# A nanobody against a bacterial AIG2-like domain

The surface covered by this nanobody had two parts: a helical patch of aromatic and aliphatic side chains with an arginine among them, and a set of loops bearing hydroxyl groups, positive charges and a phenylalanine. It belonged to a bacterial gamma-glutamylcyclotransferase AIG2-like domain-containing protein. Every structure and every effect on binding described here was computed, not measured.

Target: MKQYYLAYGSNLNLRQMEWRCPTAKAVGTAVIKDYELLFKGSKTGAYLTIEPKVGAEVPVAVWSVEPADEQRLDVYEGYPAFYYKAELDLPVRYFSGKTVARTAFVYIMHEERPLGLPSGSYVRTCLEGYRNFGFDESILLTALDNSRRVANESG

Starting nanobody: QVQLVQSGGGLVQAGGSLRLSCAASVRLSSINLIGWYRQAPGKQRELVADIDSGGSANYADSGKGRFTISRDNAKNTVYLQMNRLKPEDTAVYYCHAHYFTDGPQHAWGQGTQVTVSS

The two are predicted to dock like this:
């Protein structure tokens, strides 16, 4: 049975998704309303997540995935220890031109992690993904600037 | 940091076989996904095959049906058996591991040249 997966980070990168989930198909885009995009830290760097914020929006690619693709995504995301899954109902704008409400799952990093600075290569991978789908790159750059400001805290 | 040490590779005639090995510095059960990428001159690095900690293998179309990935947990080693090799399989092959400590990490092996002559 097909499932819908919402990608907001490096899995917007079409080349990366071809390798990670060879049977997945990008079917359209959507917007996650009242969430903001954040880079959050670990000992190995910072990676994208989303968290509730009234008035903010996060653009996503919508992937149709098979059960085997979801299993591979779980491996890549370190589910459930690093990212957990949530389901969202949202309108999906299909590339065919139709907009249809769908239930889709999304990976979210456990919220206790602080903002952190991502690597240049991770940012580049995510920016390529934004360009693949024609998303507003300022959303990604704002998340990066937010992490930079926190890293440069003045005392 | 996981260390990956590769062995195998070399020169082989078209139609021949090679087996690549990749030994990890930790138990394979601690690595979420491990396998091989390859890179030919002037081309982007591409996936060849990988295998997860549960033994589920995935193959790129270029080697499907000719290549087999396997693991030996006792030796902390994964193998890529490459059969019916073609000149287009000529590339540097890199072992790659995806694993988690306090977050996602990647490790790459040193690279092994495979050259297939016609």
């Amino acid at each position: 049975m097909k499932q819908y997966y919402l990608a907001y980070g490096s899995n917007l990168n079409l080349r990366q998704m071809e390798w990670r989930c060879p049977t997945a198909k990008a079917v359209g885009t959507a917007v996650i309303k009242d969430y903001e995009l954040l880079f959050k830290g670990s000992k190995t760097g910072a990676y994208l997540t989303i968290e509730p914020k009234v008035g903010a929006e996060v653009p996503v690619a919508v992937w149709s995935v098979e059960p085997a693709d979801e299993q591979r995504l779980d491996v890549y995301e370190g589910y459930p220890a690093f990212y957990y899954k949530a389901e969202l109902d949202l309108p999906v704008r299909y590339f065919s031109g139709k907009t249809v409400a769908r239930t889709a799952f999304v990976y979210i990093m456990h919220e206790e992690r602080p903002l952190g600075l991502p690597s240049g290569s991770y940012v580049r991978t995510c920016l390529e993904g934004y360009r693949n789908f024609g998303f507003d790159e300022s959303i990604l750059l704002t998340a990066l600037d937010n992490s930079r400001r926190v890293a440069n805290e003045s005392g | 940091q996981v260390q990956l040490v590769q062995s195998g590779g070399g020169l082989v005639q078209a139609g021949g076989s090679l087996r690549l090995s990749c030994a990890a510095s930790v138990r394979l059960s601690s690595i979420n996904l491990i396998g091989w990428y390859r890179q030919a001159p002037g081309k982007q690095r591409e996936l060849v095959a990988d295998i997860d900690s549960g033994g589920s293998a995935n193959y790129a179309d270029s080697g499907k049906g000719r290549f087999t990935i396997s693991r030996d947990n006792a030796k902390n080693t994964v193998y890529l058996q490459m059969n019916r090799l073609k000149p287009e399989d000529t590339a540097v092959y890199y072992c790659h591991a995806h694993y988690f400590t306090d977050g996602p990490q990647h490790a790459w092996g040193q690279g092994t040249q495979v050259t297939v002559s016609s």

Residues are numbered sequentially along each chain, not by an antibody scheme. At the outset, the nanobody's CDR1, CDR2 and framework met the target's helices around W19, R72, V75 and Y76, while CDR3 ran from target Y76 to the loop residues K43, T44, F82 and R113.

## 1. G103->Q

In the nanobody's CDR3, G103 only grazed target S42, T44 and F82. Replacing it with glutamine weakened the modelled interaction, and the starting design was retained.

Q103 hydrogen-bonded to S42 and T44 and leaned against F82, but its neighbours paid: D102 lost its hold on target K43, and P104 its backbone hydrogen bond to T44. Making room for a side chain probably displaced the loop.

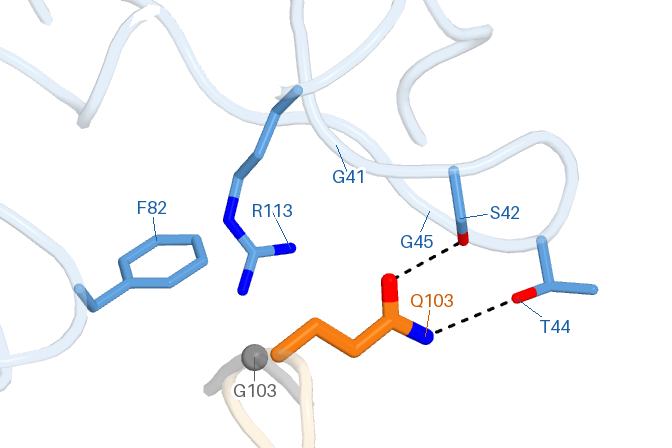
G103->Q, with the old residue in gray, the new in orange and target residues, including S42, T44 and F82, in blue. Here and below, any dashes link polar atoms that lie close in one sampled model; the discussion ignores those that don't recur across predictions.

## 2. N58->A + T101->D

This mutant shortened CDR2 residue N58, which rested against target R72, and put a charge on CDR3 residue T101, which brushed target T44. The modelled interaction was essentially unchanged, and neither substitution was kept.

A58 scarcely reached R72, and D101 found no lasting partner. Unless the two effects cancelled, the asparagine side chain contributed little.

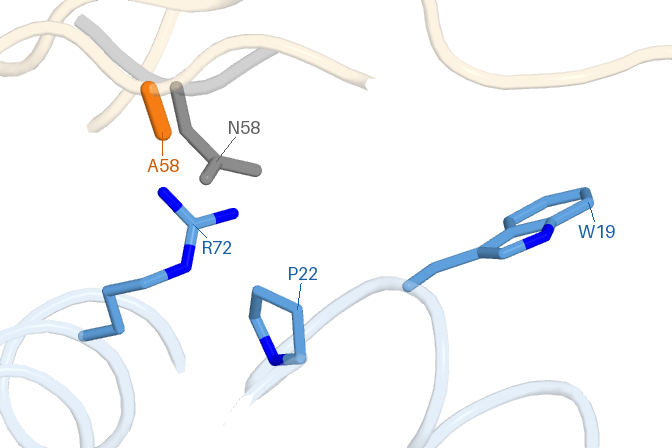
N58->A beside target W19, P22 and R72.

## 3. Q105->E

Q105 of CDR3, lying against target T44, was exchanged for the similarly shaped but negatively charged glutamate. The modelled interaction got stronger, making this the best design so far.

E105 kept the T44 contact, and nanobody D102 gained one with target S42. The added charge may have suited a region that included target K43 and R113, although E105 formed no salt bridge.

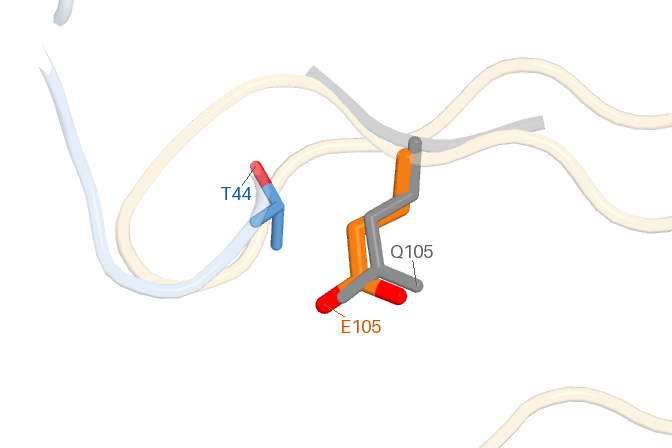
Q105->E next to target T44.

## 4. N58->V

Nanobody N58, the neighbour of target R72, was next replaced by valine. This made no appreciable difference to the modelled interaction, so asparagine stayed.

V58 touched target P22 as well as R72, while framework Y37 lost contact with target W19. One nonpolar contact may simply have been traded for another.

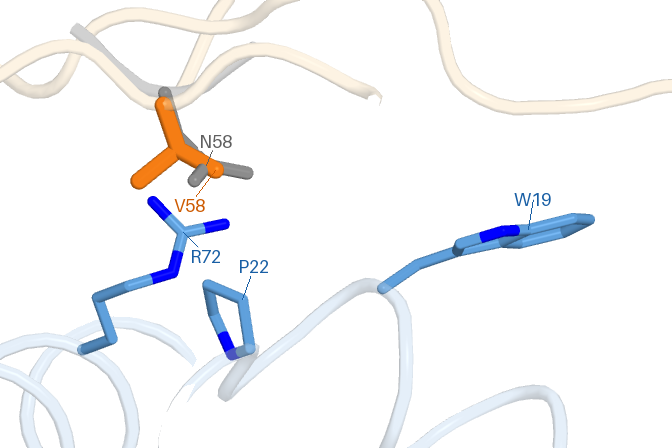
N58->V with target W19, P22 and R72.

## 5. G103->Q

Glutamine again replaced nanobody G103, which skimmed target S42, T44 and F82, this time with E105 present. The result was a much weaker modelled interaction, and the mutant was dropped.

Q103 hydrogen-bonded to target S42, T44 and the backbone of G45, and the backbone of nanobody P104 switched its bond from T44 to target Y47. Nanobody D102 lost its S42 contact and its bond to the K43 backbone. In both backgrounds, the new hydrogen bonds apparently could not repay the loss of the original ones.

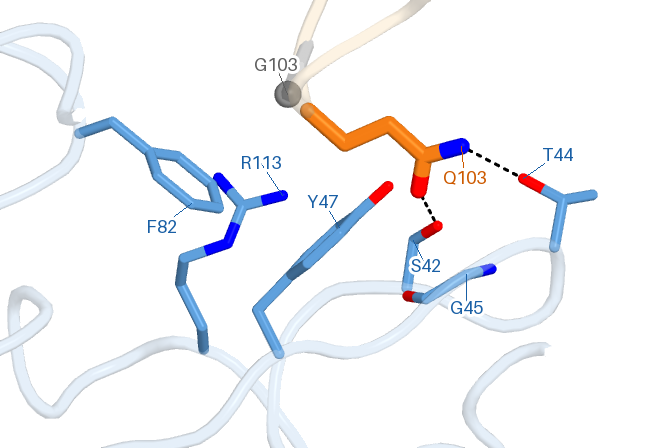
G103->Q among target S42, T44, G45 and Y47.

## 6. F100->R

The ring of F100 in CDR3 lay across target E77, G78 and F82. With arginine in its place, the modelled interaction became far weaker, and phenylalanine was retained.

The nanobody could not be placed reliably on the target, so no new contacts could be assigned. A flexible, charged chain was presumably a poor substitute for a flat nonpolar ring, even with E77 nearby.

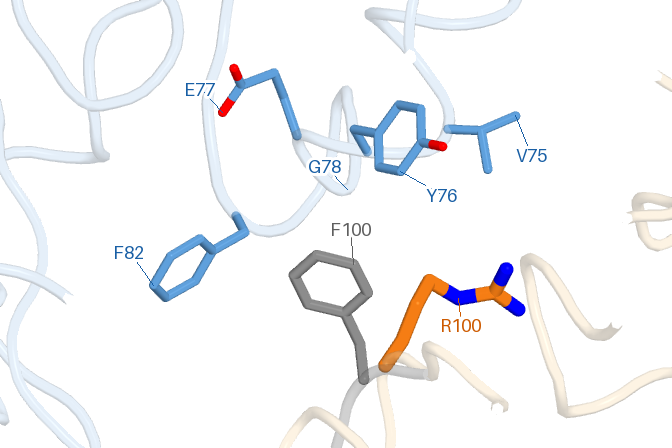
F100->R, laid onto the earlier design's pose, near target Y76, E77, G78 and F82.

## 7. D52->I

D52 in CDR2 made only glancing contact with target V75. Isoleucine here strengthened the modelled interaction and joined E105 in the best design so far.

I52 settled against Q71 and V75 on the target helix. A branched hydrocarbon probably covered the valine more favourably than a carboxylate, which is costly to withdraw from water.

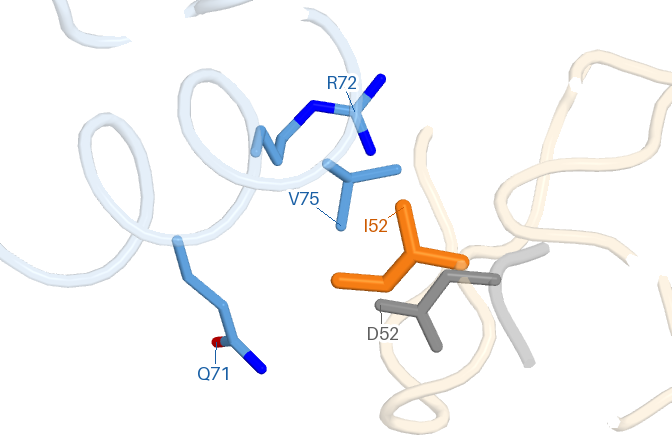
D52->I facing target Q71, R72 and V75.

## 8. G54->F + P104->V

Phenylalanine replaced G54 of CDR2, which had no regular partner, and valine replaced P104 of CDR3, which nestled against target Y47 and F82. Together they weakened the modelled interaction greatly, and both were discarded.

No dependable arrangement of the complex emerged. Losing proline may have loosened CDR3, or the bulky residue may have strained CDR2, but this mutant could not separate the two.

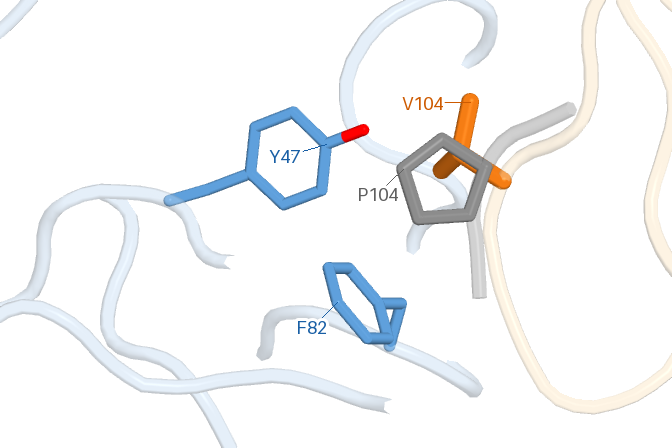
P104->V, superimposed on the earlier design's pose, with target Y47 and F82.

## 9. F100->L

Nanobody F100, now spanning target Y76, E77, G78 and F82, was changed to leucine. The modelled interaction weakened, and the ring stayed.

Of those partners, L100 held only G78. Nanobody N32 gained a contact with target V75, but I52 lost its own, and D102 parted from target S42. Hydrophobicity alone seemed insufficient without the breadth of an aromatic face.

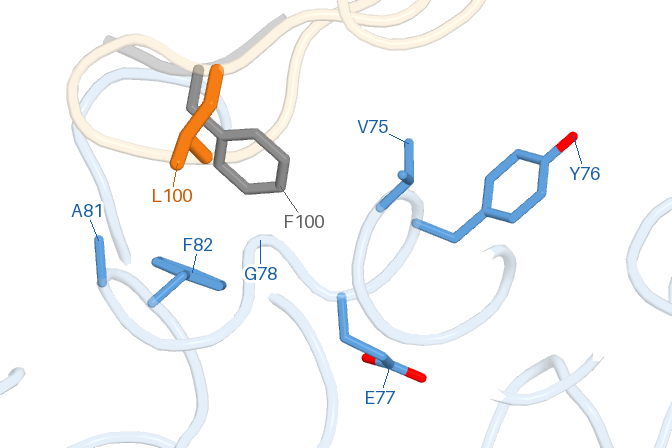
F100->L with target Y76, E77, G78 and F82.

## 10. H98->F + T101->D

Both substitutions fell in CDR3, where H98 touched target Y76 and hydrogen-bonded to its backbone, and T101 had no persistent contact. The pair gave a stronger modelled interaction and was carried forward with I52 and E105.

F98 stayed against Y76 without the hydrogen bond, and D101 lay alongside target K43 in a salt bridge. Nanobody D102 gave up its backbone bond to target R113. The less polar ring, the new charge pair or both could explain the gain. Neither substitution was tried alone, and D101 had formed no such bridge in mutant 2.

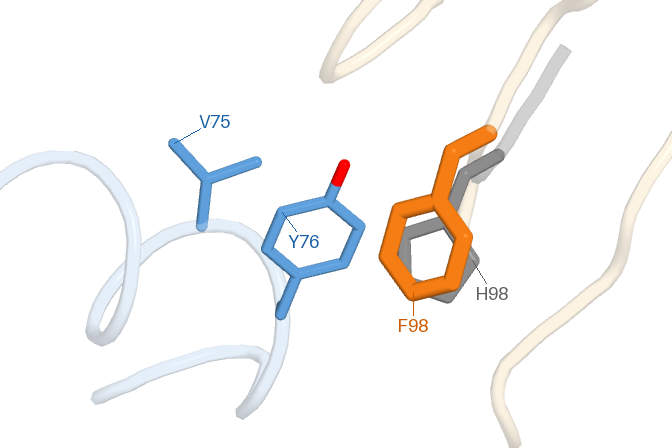
H98->F beside target V75 and Y76.

## 11. F100->I

Isoleucine took the place of nanobody F100, which still covered target Y76, E77, G78 and F82. Compared with the best design so far, the modelled interaction was much weaker, and the change was rejected.

Like leucine, I100 reached only G78, and the return of the backbone bond from nanobody D102 to target R113 did not compensate. This again suggested that the site needed the shape of a ring.

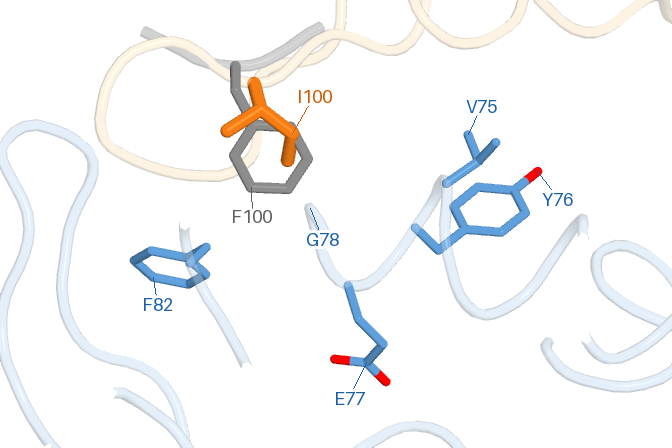
F100->I near target Y76, E77, G78 and F82.

## 12. D50->E

D50 of CDR2 formed a salt bridge with target R72. Lengthening it to glutamate made the modelled interaction weaker, so aspartate remained.

E50 preserved the bridge and hydrogen-bonded to target W19 and Y76, while nanobody N32 and S56 gained bonds to target V75 and R72, respectively. However, nanobody N58 left R72, and D101 lost its bridge to target K43. The longer side chain may have shifted the nanobody, buying local contacts at the expense of one in CDR3.

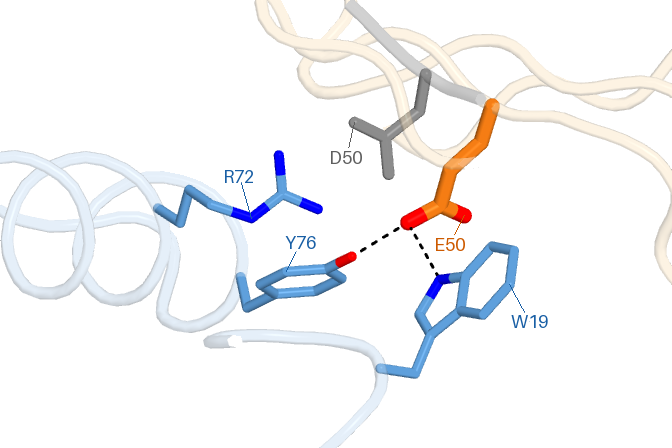
D50->E among target W19, R72 and Y76.

## 13. N58->I + P104->N

This mutant altered nanobody N58, adjoining target R72, and P104, which touched target Y47 and F82 and bonded through its backbone to T44. The modelled interaction weakened sharply, and neither change survived.

I58 contacted target P22 and R72, as the tolerated valine had. N104 retained T44 and Y47 but lost F82. Nanobody F100 also slipped off target Y76 and E77, and D101 sat less closely against K43. The disturbance along CDR3 pointed to the missing proline, without isolating it.

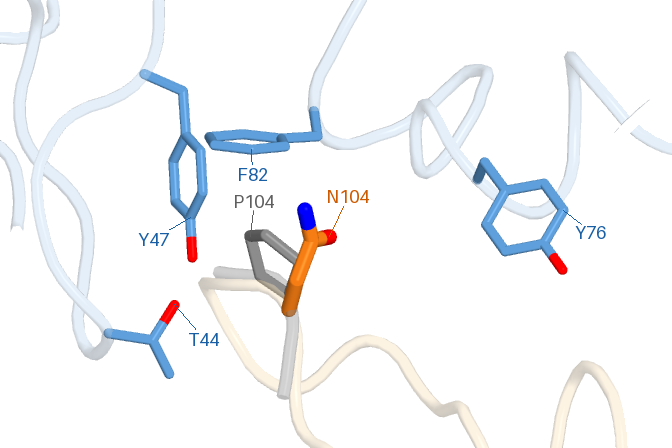
P104->N with target T44, Y47, Y76 and F82.

## 14. D50->N + P104->I

Asparagine removed the charge with which nanobody D50 paired with target R72, and isoleucine replaced P104 at its site by target T44, Y47 and F82. A far weaker modelled interaction followed, leaving the best design so far unchanged.

The nanobody's position was too uncertain for contacts to be read. The loss of either the charge or the rigid proline could have been responsible.

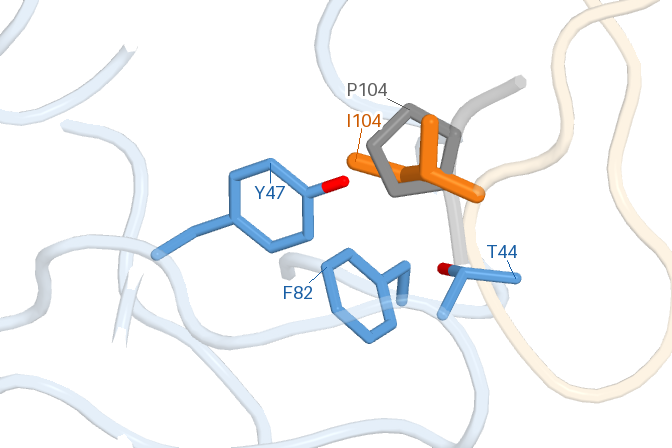
P104->I, overlaid on the earlier design's pose, near target T44, Y47 and F82.

## 15. N58->G

Glycine removed the side chain of nanobody N58, which lay against target R72. The modelled interaction became much weaker, and asparagine was kept.

G58 made no stable contact, while nanobody L33 gained one with target V75. These contacts hardly explained so large an effect, since alanine had nearly lost R72 in mutant 2 without evident cost. Glycine's flexibility may instead have unsettled the local backbone.

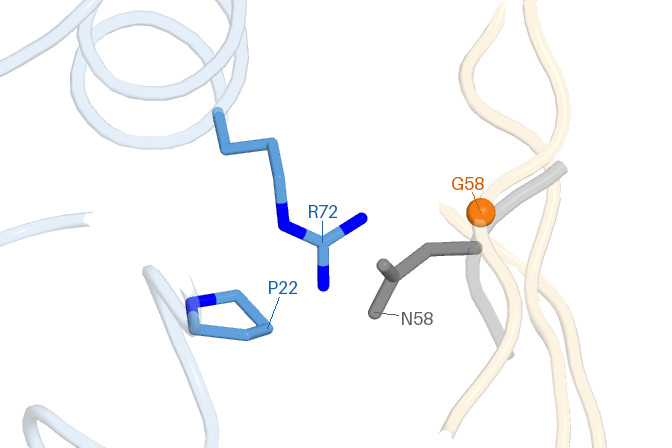
N58->G beside target P22 and R72.

## The resulting design

The best design overall was mutant 10, carrying D52->I + H98->F + T101->D + Q105->E. Its modelled interaction was much stronger than that of the starting nanobody, and its interface was predicted with confidence.

Final nanobody: QVQLVQSGGGLVQAGGSLRLSCAASVRLSSINLIGWYRQAPGKQRELVADIISGGSANYADSGKGRFTISRDNAKNTVYLQMNRLKPEDTAVYYCHAFYFDDGPEHAWGQGTQVTVSS

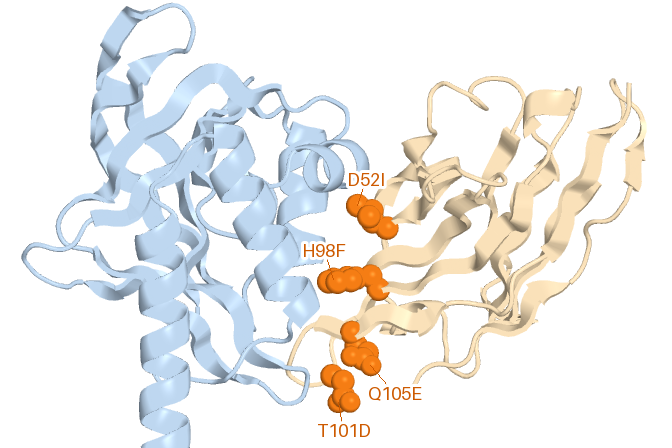
The whole final complex, with the target in pale blue, the nanobody in pale orange and the side chains that differ from the start as orange spheres.

## What this target wants from a binder

Along the target helix, the predictions favoured nonpolar cover and a short acid: binder I52 against V75, F98 against Y76 and D50 paired with R72. Toward the target's loops they favoured an acidic CDR3, with D101 bridging to K43, D102 to R113, and E105 beside T44. The support for F98 and D101 applied only to the pair.

Binder F100 and P104, both touching target F82, appeared to anchor the interface. Position 100 preferred its aromatic ring to every aliphatic or charged replacement tried, and all mutants lacking P104 fared far worse, although each carried a second substitution. Position 58 accepted asparagine, valine and apparently alanine, but not glycine. The predictions also argued against glutamine in place of G103 and glutamate in place of D50, both of which added hydrogen bonds while disrupting contacts elsewhere.